# Mutating a nanobody against a Pseudomonas HEAT repeat protein

Target, a HEAT repeat domain-containing protein from an unclassified Pseudomonas: MTSNLEQKVTSAIHAFCEAAIEKGTFASPAKKDHQLHKIMSTAVNELRTFGSYGLSALKDIMQHESPYVRIWAATEMLTNGDETAKAVLISLAAEEGLLGASAKAVLNEHVKGRLRSPFSVSKT

Starting binder, a 114-residue nanobody (VHH): QVQLQESGGGLVQAGGSLRLSCAASGSISSTDNMGWYRQAPGKQREFVAISVGETTSYAGSVKGRFTISRDNAKNTVYLQMNSLEPEDTAVYYCNVFQDYRNYWGQGTQVTVSA

The predicted pose of the binder on its target:
């Protein structure tokens, strides 16, 4: 029997990854793109309620096979002070297009002390 | 909210040229990422060119043939496509990435016949 906590974390991680991949893979209307981002925010906020167990799961997907997952997970973990996120973002900064440009911007904002989480608590 | 409208696509023979335009409505700063991507049937979206501030970057497959330019006063980005090849056939999408959000146009079809 899978624990309720393990099931919730697994579901949140799957939702996050699926939305991140779709957001990075397809050209979607703005409404759809922002809806995907809200799915990611909801997943991250739920993981935050599980303390270090939830954050550890998010940390693990910084090594996900998809760079579209890695960039968002690493950005969030960097706002939490996880130094291993820096190496992930440096590697992504070498990518062409939006991935590289975004990773570089995240690193720059971090150095300036201005990086904020992409998944701030949603207002109604 | 940013809305994007591409234009300038069409049918052209190999070796020909086309110029794509993308007009943006809404607030766009010169530091927002503006770029071009393309998607052929059955394939994933592919990076073509990006403009951030005064920096430009191109996919290797289009370097030397395509040129991105940006008119910030008109909130418009352009893609000049020269020496077109059949493998350039795709729907071309304009993109703005702002505050962790993507804005995409509806796309414009470019078809390059042999």
């Amino acid at each position: 029997m899978t624990s309720n906590l393990e099931q919730k974390v697994t579901s949140a991680i799957h939702a996050f990854c699926e939305a991140a991949i779709e957001k990075g893979t397809f050209a979607s209307p703005a409404k759809k793109d922002h809806q995907l981002h809200k799915i990611m925010s909801t997943a991250v906020n739920e993981l935050r309620t599980f303390g270090s167990y939830g954050l550890s799961a998010l940390k693990d997907i910084m090594q996900h096979e998809s760079p579209y997952v890695r960039i968002w997970a690493a950005t969030e973990m960097l706002t939490n002070g996880d130094e291993t996120a820096k190496a992930v973002l440096i590697s992504l900064a070498a990518e062409e297009g939006l991935l590289g440009a975004s990773a570089k911007a995240v690193l720059n904002e971090h150095v300036k002390g201005r990086l904020r989480s992409p998944f701030s608590v949603s207002k109604t | 909210q940013v809305q994007l409208q591409e234009s300038g696509g069409g049918l052209v023979q190999a070796g020909g040229s086309l110029r794509l335009s993308c007009a943006a409505s809404g607030s766009i700063s010169s530091t927002d990422n503006m770029g071009w991507y393309r998607q052929a049937p059955g394939k994933q979206r592919e990076f073509v060119a990006i403009s951030v501030g005064e920096t430009t970057s191109y996919a290797g497959s289009v370097k030397g043939r395509f040129t991105i330019s940006r008119d910030n006063a008109k909130n418009t980005v352009y893609l000049q496509m020269n020496s077109l090849e059949p493998e350039d056939t795709a729907v071309y999408y304009c993109n703005v990435f702002q505050d962790y959000r993507n804005y995409w146009g509806q796309g414009t079809q470019v078809t390059v016949s042999a």

The site is largely helical. The binder's CDR3 lies against target K23, D33, H34, H37, W72 and the R116–P118 loop, while CDR1, CDR2 and part of the framework gather around target G97, L98 and A101. Numbering is sequential along each chain, with no antibody scheme applied, and mutations are always in the binder. All structures and binding effects here come from computation, not experiment.

1. Would you expect D99E with R101W, both in CDR3, to destabilise the complex?

Prediction: Yes, it is likely destabilised. In the starting design, D99 forms a salt bridge with target R116, while R101 rests against target H34 and H37 and hydrogen-bonds to the latter. The mutant has no reliable pose. The longer acid or the bulky indole may fit poorly, but their effects cannot be separated.

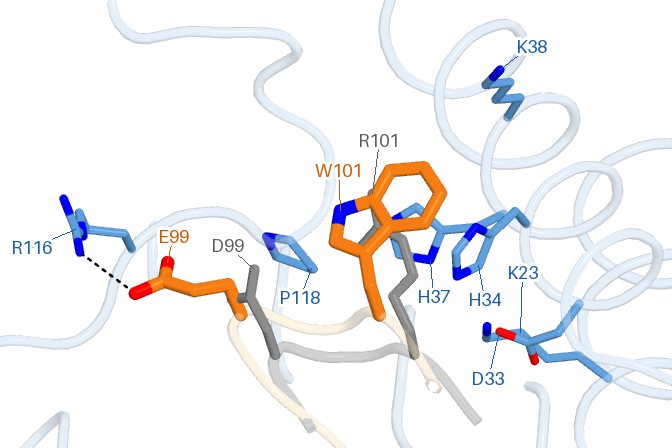
D99E and R101W near target H34, H37 and R116, with old side chains in gray, new ones in orange and target residues in blue. In every panel, a dashed line is a polar contact in that particular model; only those that persist from model to model count as bonds in the text.

2. Would Y100R, in CDR3, make the binder better?

Prediction: Probably not; it looks far worse. Y100 lies against target W72 and P118, hydrogen-bonds to the backbone of target R116, and uses its own backbone to bond to target K23. With arginine, no dependable pose emerges. A flexible, charged chain is presumably a poor substitute for a ring in this partly nonpolar niche.

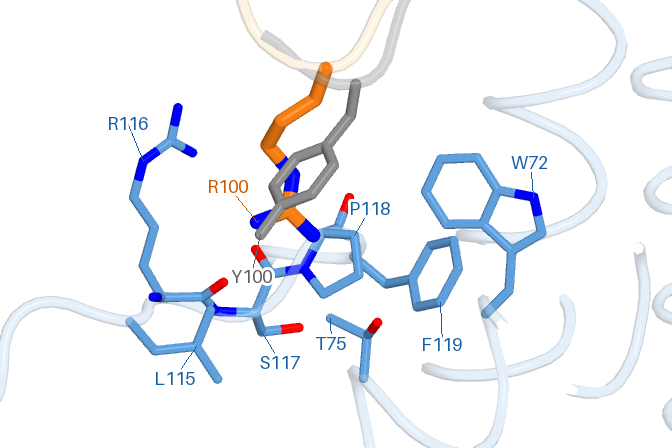
Y100R laid onto the earlier design's pose, beside target W72, R116 and P118.

3. For the Y100I mutant, which way does binding move, if at all?

Prediction: Sharply downward, with the binder's placement left uncertain. Isoleucine is nonpolar, but it is shorter than tyrosine and has neither a flat ring nor a hydroxyl. Hydrophobicity alone seems insufficient here.

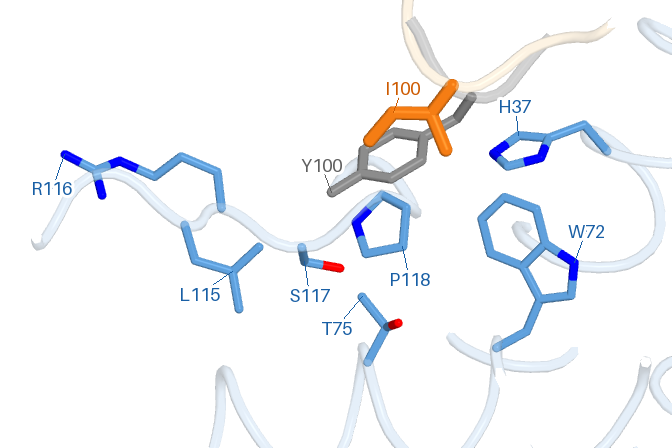
Y100I among target H37, W72, R116 and P118.

4. How would you describe the impact of R101L on binding?

Prediction: Positive, most likely. Leucine gives up the hydrogen bond to target H37 but still touches both H34 and H37, and binder Y100 now reaches H37 too. Some contacts with target E96 and L98 are lost. A compact nonpolar group may suit the histidine rings better than a long cation does. R101L is carried forward into the best design so far.

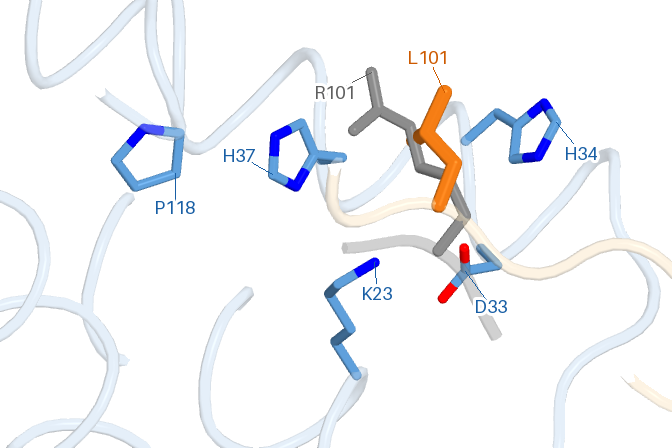
R101L beside target H34 and H37.

5. Does S57T, in CDR2, strengthen or weaken the complex?

Prediction: It does neither. Serine only grazes target G97, whereas threonine sits against it. Binder Y37 gains contact with target L98, but binder Y100 loses target H37. These small changes may cancel, and S57 stays.

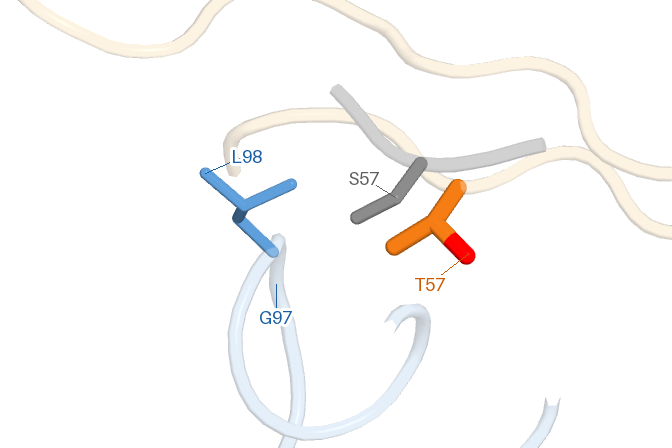
S57T near target G97 and L98.

6. Would you expect Y100F with L101R to destabilise the complex?

Prediction: Yes, severely, and no reliable pose remains. L101R undoes the earlier gain against the target histidines, while phenylalanine keeps the ring at position 100 but drops the hydroxyl. The mutant differs from the starting design, which has a defined pose, only by Y100F. This suggests that the hydroxyl, the likely partner of the target R116 backbone, matters.

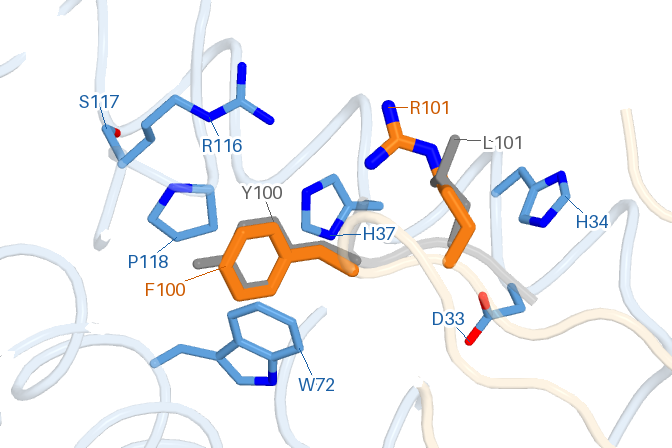
Y100F and L101R with target H34, H37, W72, R116 and P118.

7. Would T55I, in CDR2, make the binder better?

Prediction: Probably, yes, and by a wide margin. Threonine hardly reaches target K104. Isoleucine settles against both A101 and K104 on that target helix, and binder V52 gains contact with target A105. The larger hydrocarbon plausibly covers the alanine and the nonpolar stem of the lysine. T55I joins R101L in the best design so far.

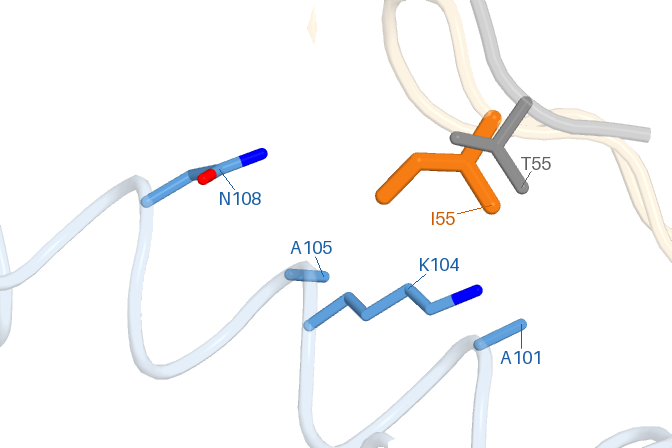
T55I against target A101, K104 and A105.

8. For the CDR3 mutant Y103S, indicate the direction of any change in binding.

Prediction: Steeply downward. Tyrosine leans on target H34, while serine makes no lasting contact with the target. Binder R45, F47 and I55 also lose their contacts with target A27, L98 and A101, respectively. The large ring may help to hold the whole binder in position.

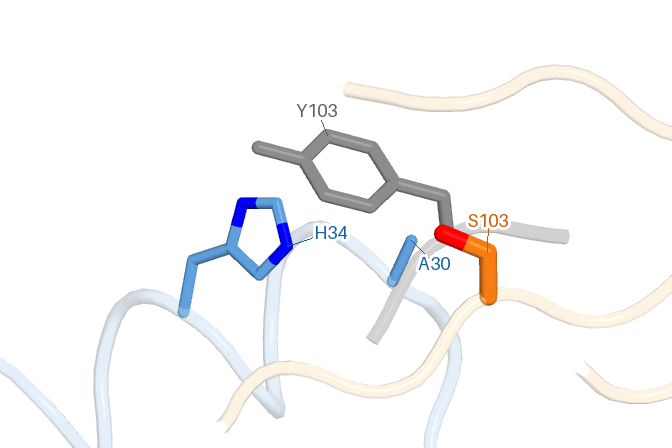
Y103S near target A30 and H34.

9. How would you describe the impact of S57R with Y100P?

Prediction: Strongly negative, most likely, with no trustworthy pose. In the best design so far, S57 hydrogen-bonds to the backbone of target G97, where arginine may be too large. Proline removes the ring and hydroxyl of Y100 and constrains the CDR3 backbone. Either mutation could be responsible, though other Y100 replacements have done as badly alone.

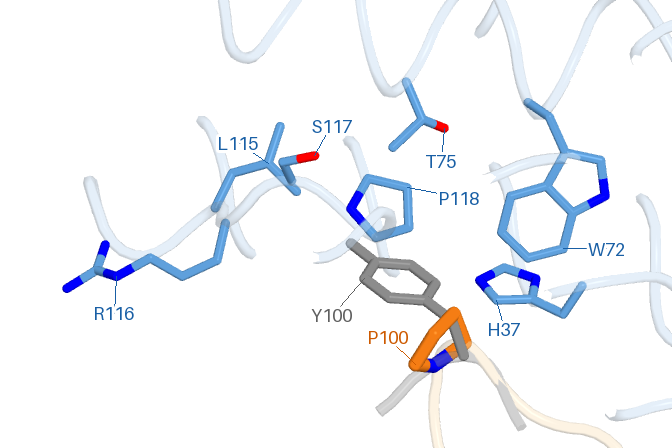
Y100P beside target H37, W72, R116 and P118.

10. Does I55V with Y103H strengthen or weaken the complex?

Prediction: It weakens it greatly. Valine loses target A101 and only brushes K104, and histidine scarcely reaches target H34. Binder I50 gains target L98, but the contacts of binder F47, V52 and S57 with target L98, A105 and G97 suffer. Both replacements appear too small, although their shares of the loss are unknown.

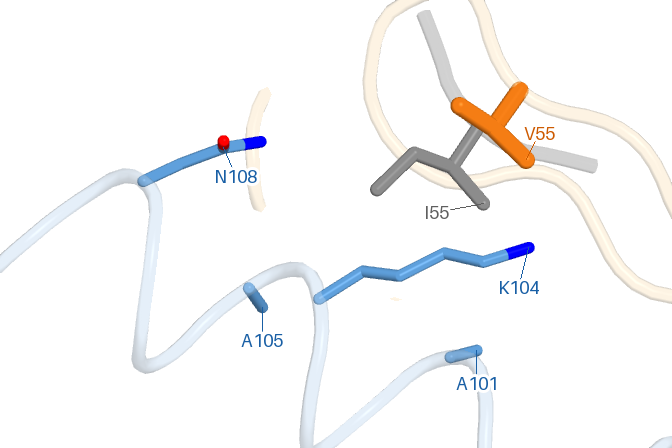
I55V facing target A101, K104 and A105.

11. Would you expect N33P, in CDR1, to destabilise the complex?

Prediction: Yes, it is likely destabilised. N33 has no steady partner in the best design so far. Proline touches target L98, as binder I50 and F97 now do, but binder F47 leaves L98, and binder V52 and I55 lose target A105 and A101. The new contacts apparently do not repay the loosened hold on that helix.

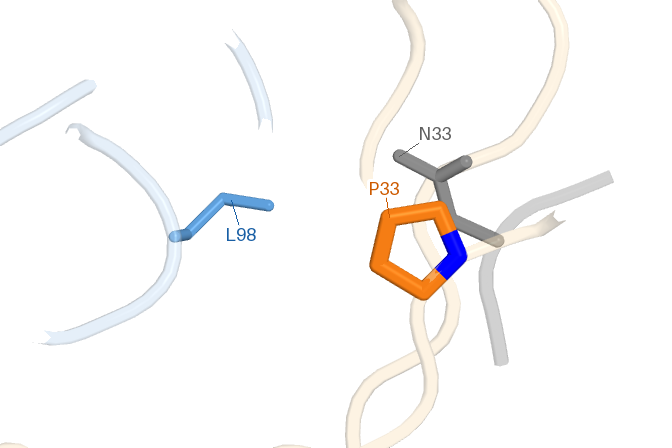
N33P next to target L98.

12. Would S57D make the binder better?

Prediction: Probably not; it looks much worse. Aspartate keeps the hydrogen bond to the backbone of target G97, yet binder V52 and I55 again lose target A105 and A101. One possible cause is the negative charge placed near target E95 and E96, which could push CDR2 out of position.

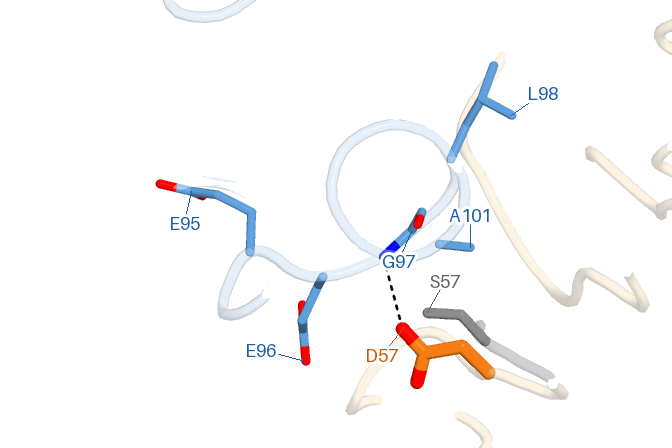
S57D near target E95, E96 and G97.

13. For Y100R with L101D, which way does binding move, if at all?

Prediction: Far downward, and the pose is unresolved. Charged groups replace both the ring against target W72 and P118 and the leucine against target H34 and H37. Y100R alone was very damaging earlier, so this says little about aspartate at 101.

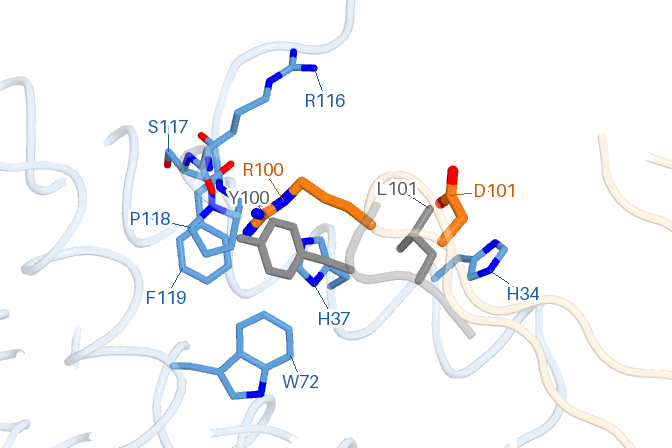
Y100R and L101D laid onto the earlier design's pose, with target H34, H37, W72 and P118.

14. How would you describe the impact of N102H with Y103S, both in CDR3?

Prediction: Very negative, most likely. Histidine keeps the backbone hydrogen bonds to target D33 and H34 and still touches D33, but it loses asparagine's side-chain bond to D33. Serine again fails to reach H34. Since Y103S causes a large drop by itself, the cost of N102H is unclear.

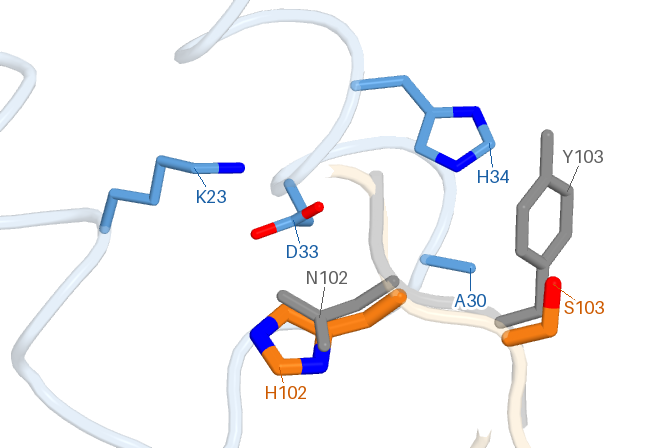
N102H and Y103S beside target A30, D33 and H34.

15. Does Y103P strengthen or weaken the complex?

Prediction: It weakens it drastically, leaving no credible pose. Proline removes the aromatic ring that meets target H34. It may also distort the backbone next to binder N102, which bonds to target D33 and H34.

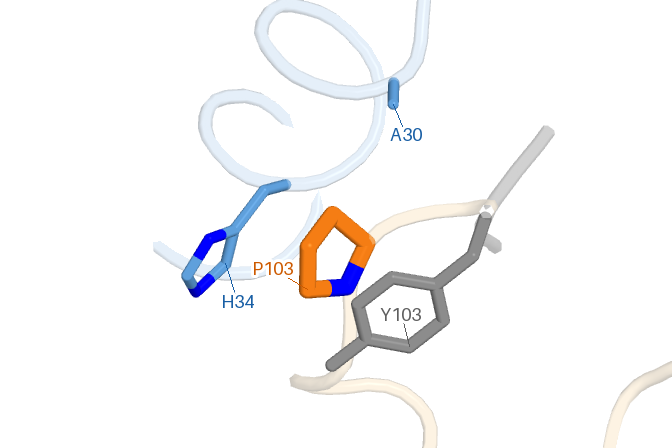
Y103P near target A30 and H34.

16. Would you expect N33W with S57A to destabilise the complex?

Prediction: No, the complex is likely stabilised. Where asparagine had no steady contact, tryptophan reaches target S102 and A105. Alanine trades serine's hydrogen bond for simple contact with target G97, and binder I50 gains target L98. Broader nonpolar coverage of this region could explain the gain, but neither mutation is tested alone. Both are carried into the best design so far.

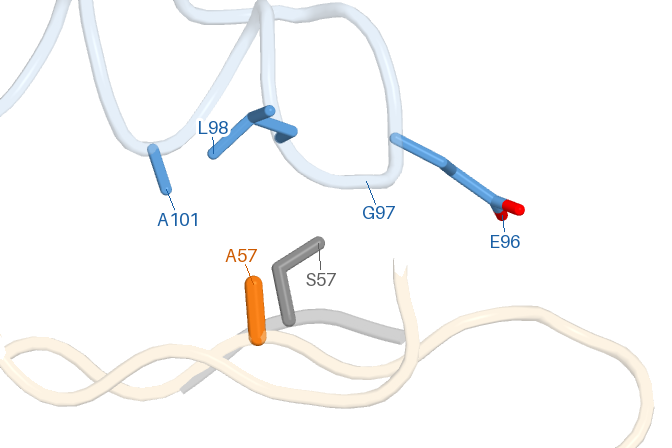
S57A beside target E96, G97 and L98.

17. Would Y100Q make the binder better?

Prediction: Probably not; it looks far worse. Glutamine retains the backbone bond to target K23 and still touches target H37, W72 and P118, while binder W33 gains target L98. However, the hydrogen bond to the target R116 backbone disappears. That bond and the flat ring seem to matter more than merely touching the same neighbours.

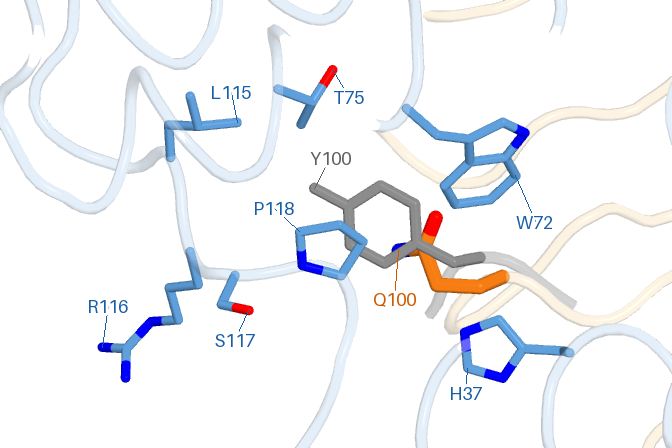
Y100Q among target H37, W72, R116 and P118.

The best design overall carries N33W, T55I, S57A and R101L. Its modelled interface is confident, and it is predicted to bind far better than the starting nanobody.

Final sequence: QVQLQESGGGLVQAGGSLRLSCAASGSISSTDWMGWYRQAPGKQREFVAISVGEITAYAGSVKGRFTISRDNAKNTVYLQMNSLEPEDTAVYYCNVFQDYLNYWGQGTQVTVSA

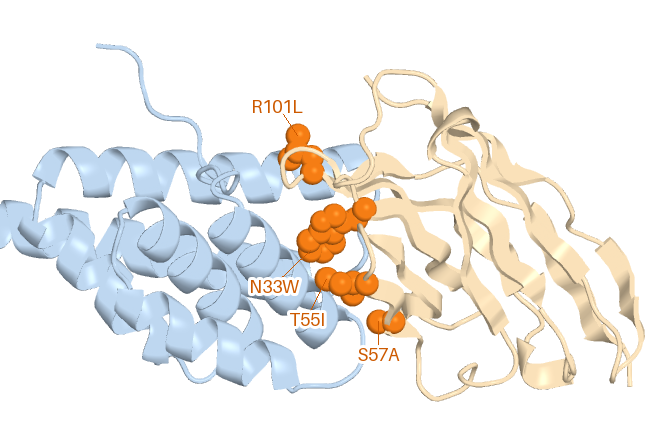
The final complex, with the target in pale blue, the binder in pale orange and the side chains that differ from the start as orange spheres.

What does this target want from a binder? In CDR3, the predictions favor tyrosine at 100, with its ring against target W72 and P118 and a hydrogen bond to the R116 backbone. They also favor leucine over arginine at 101 and tyrosine at 103, both at the target's histidine patch. Binder D99 and N102 supply polar links to target R116 and D33, though neither is changed alone.

Along the target stretch from G97 to A105, the predictions favor nonpolar coverage: isoleucine at binder position 55, and tryptophan at 33 paired with alanine at 57. Framework residues, including F47 and W104, add contacts that are not tested by mutation. The predictions argue against replacing Y100, shrinking Y103, putting aspartate at 57 or proline at 33, and gaining contacts at the expense of CDR2's hold on target A101 and A105.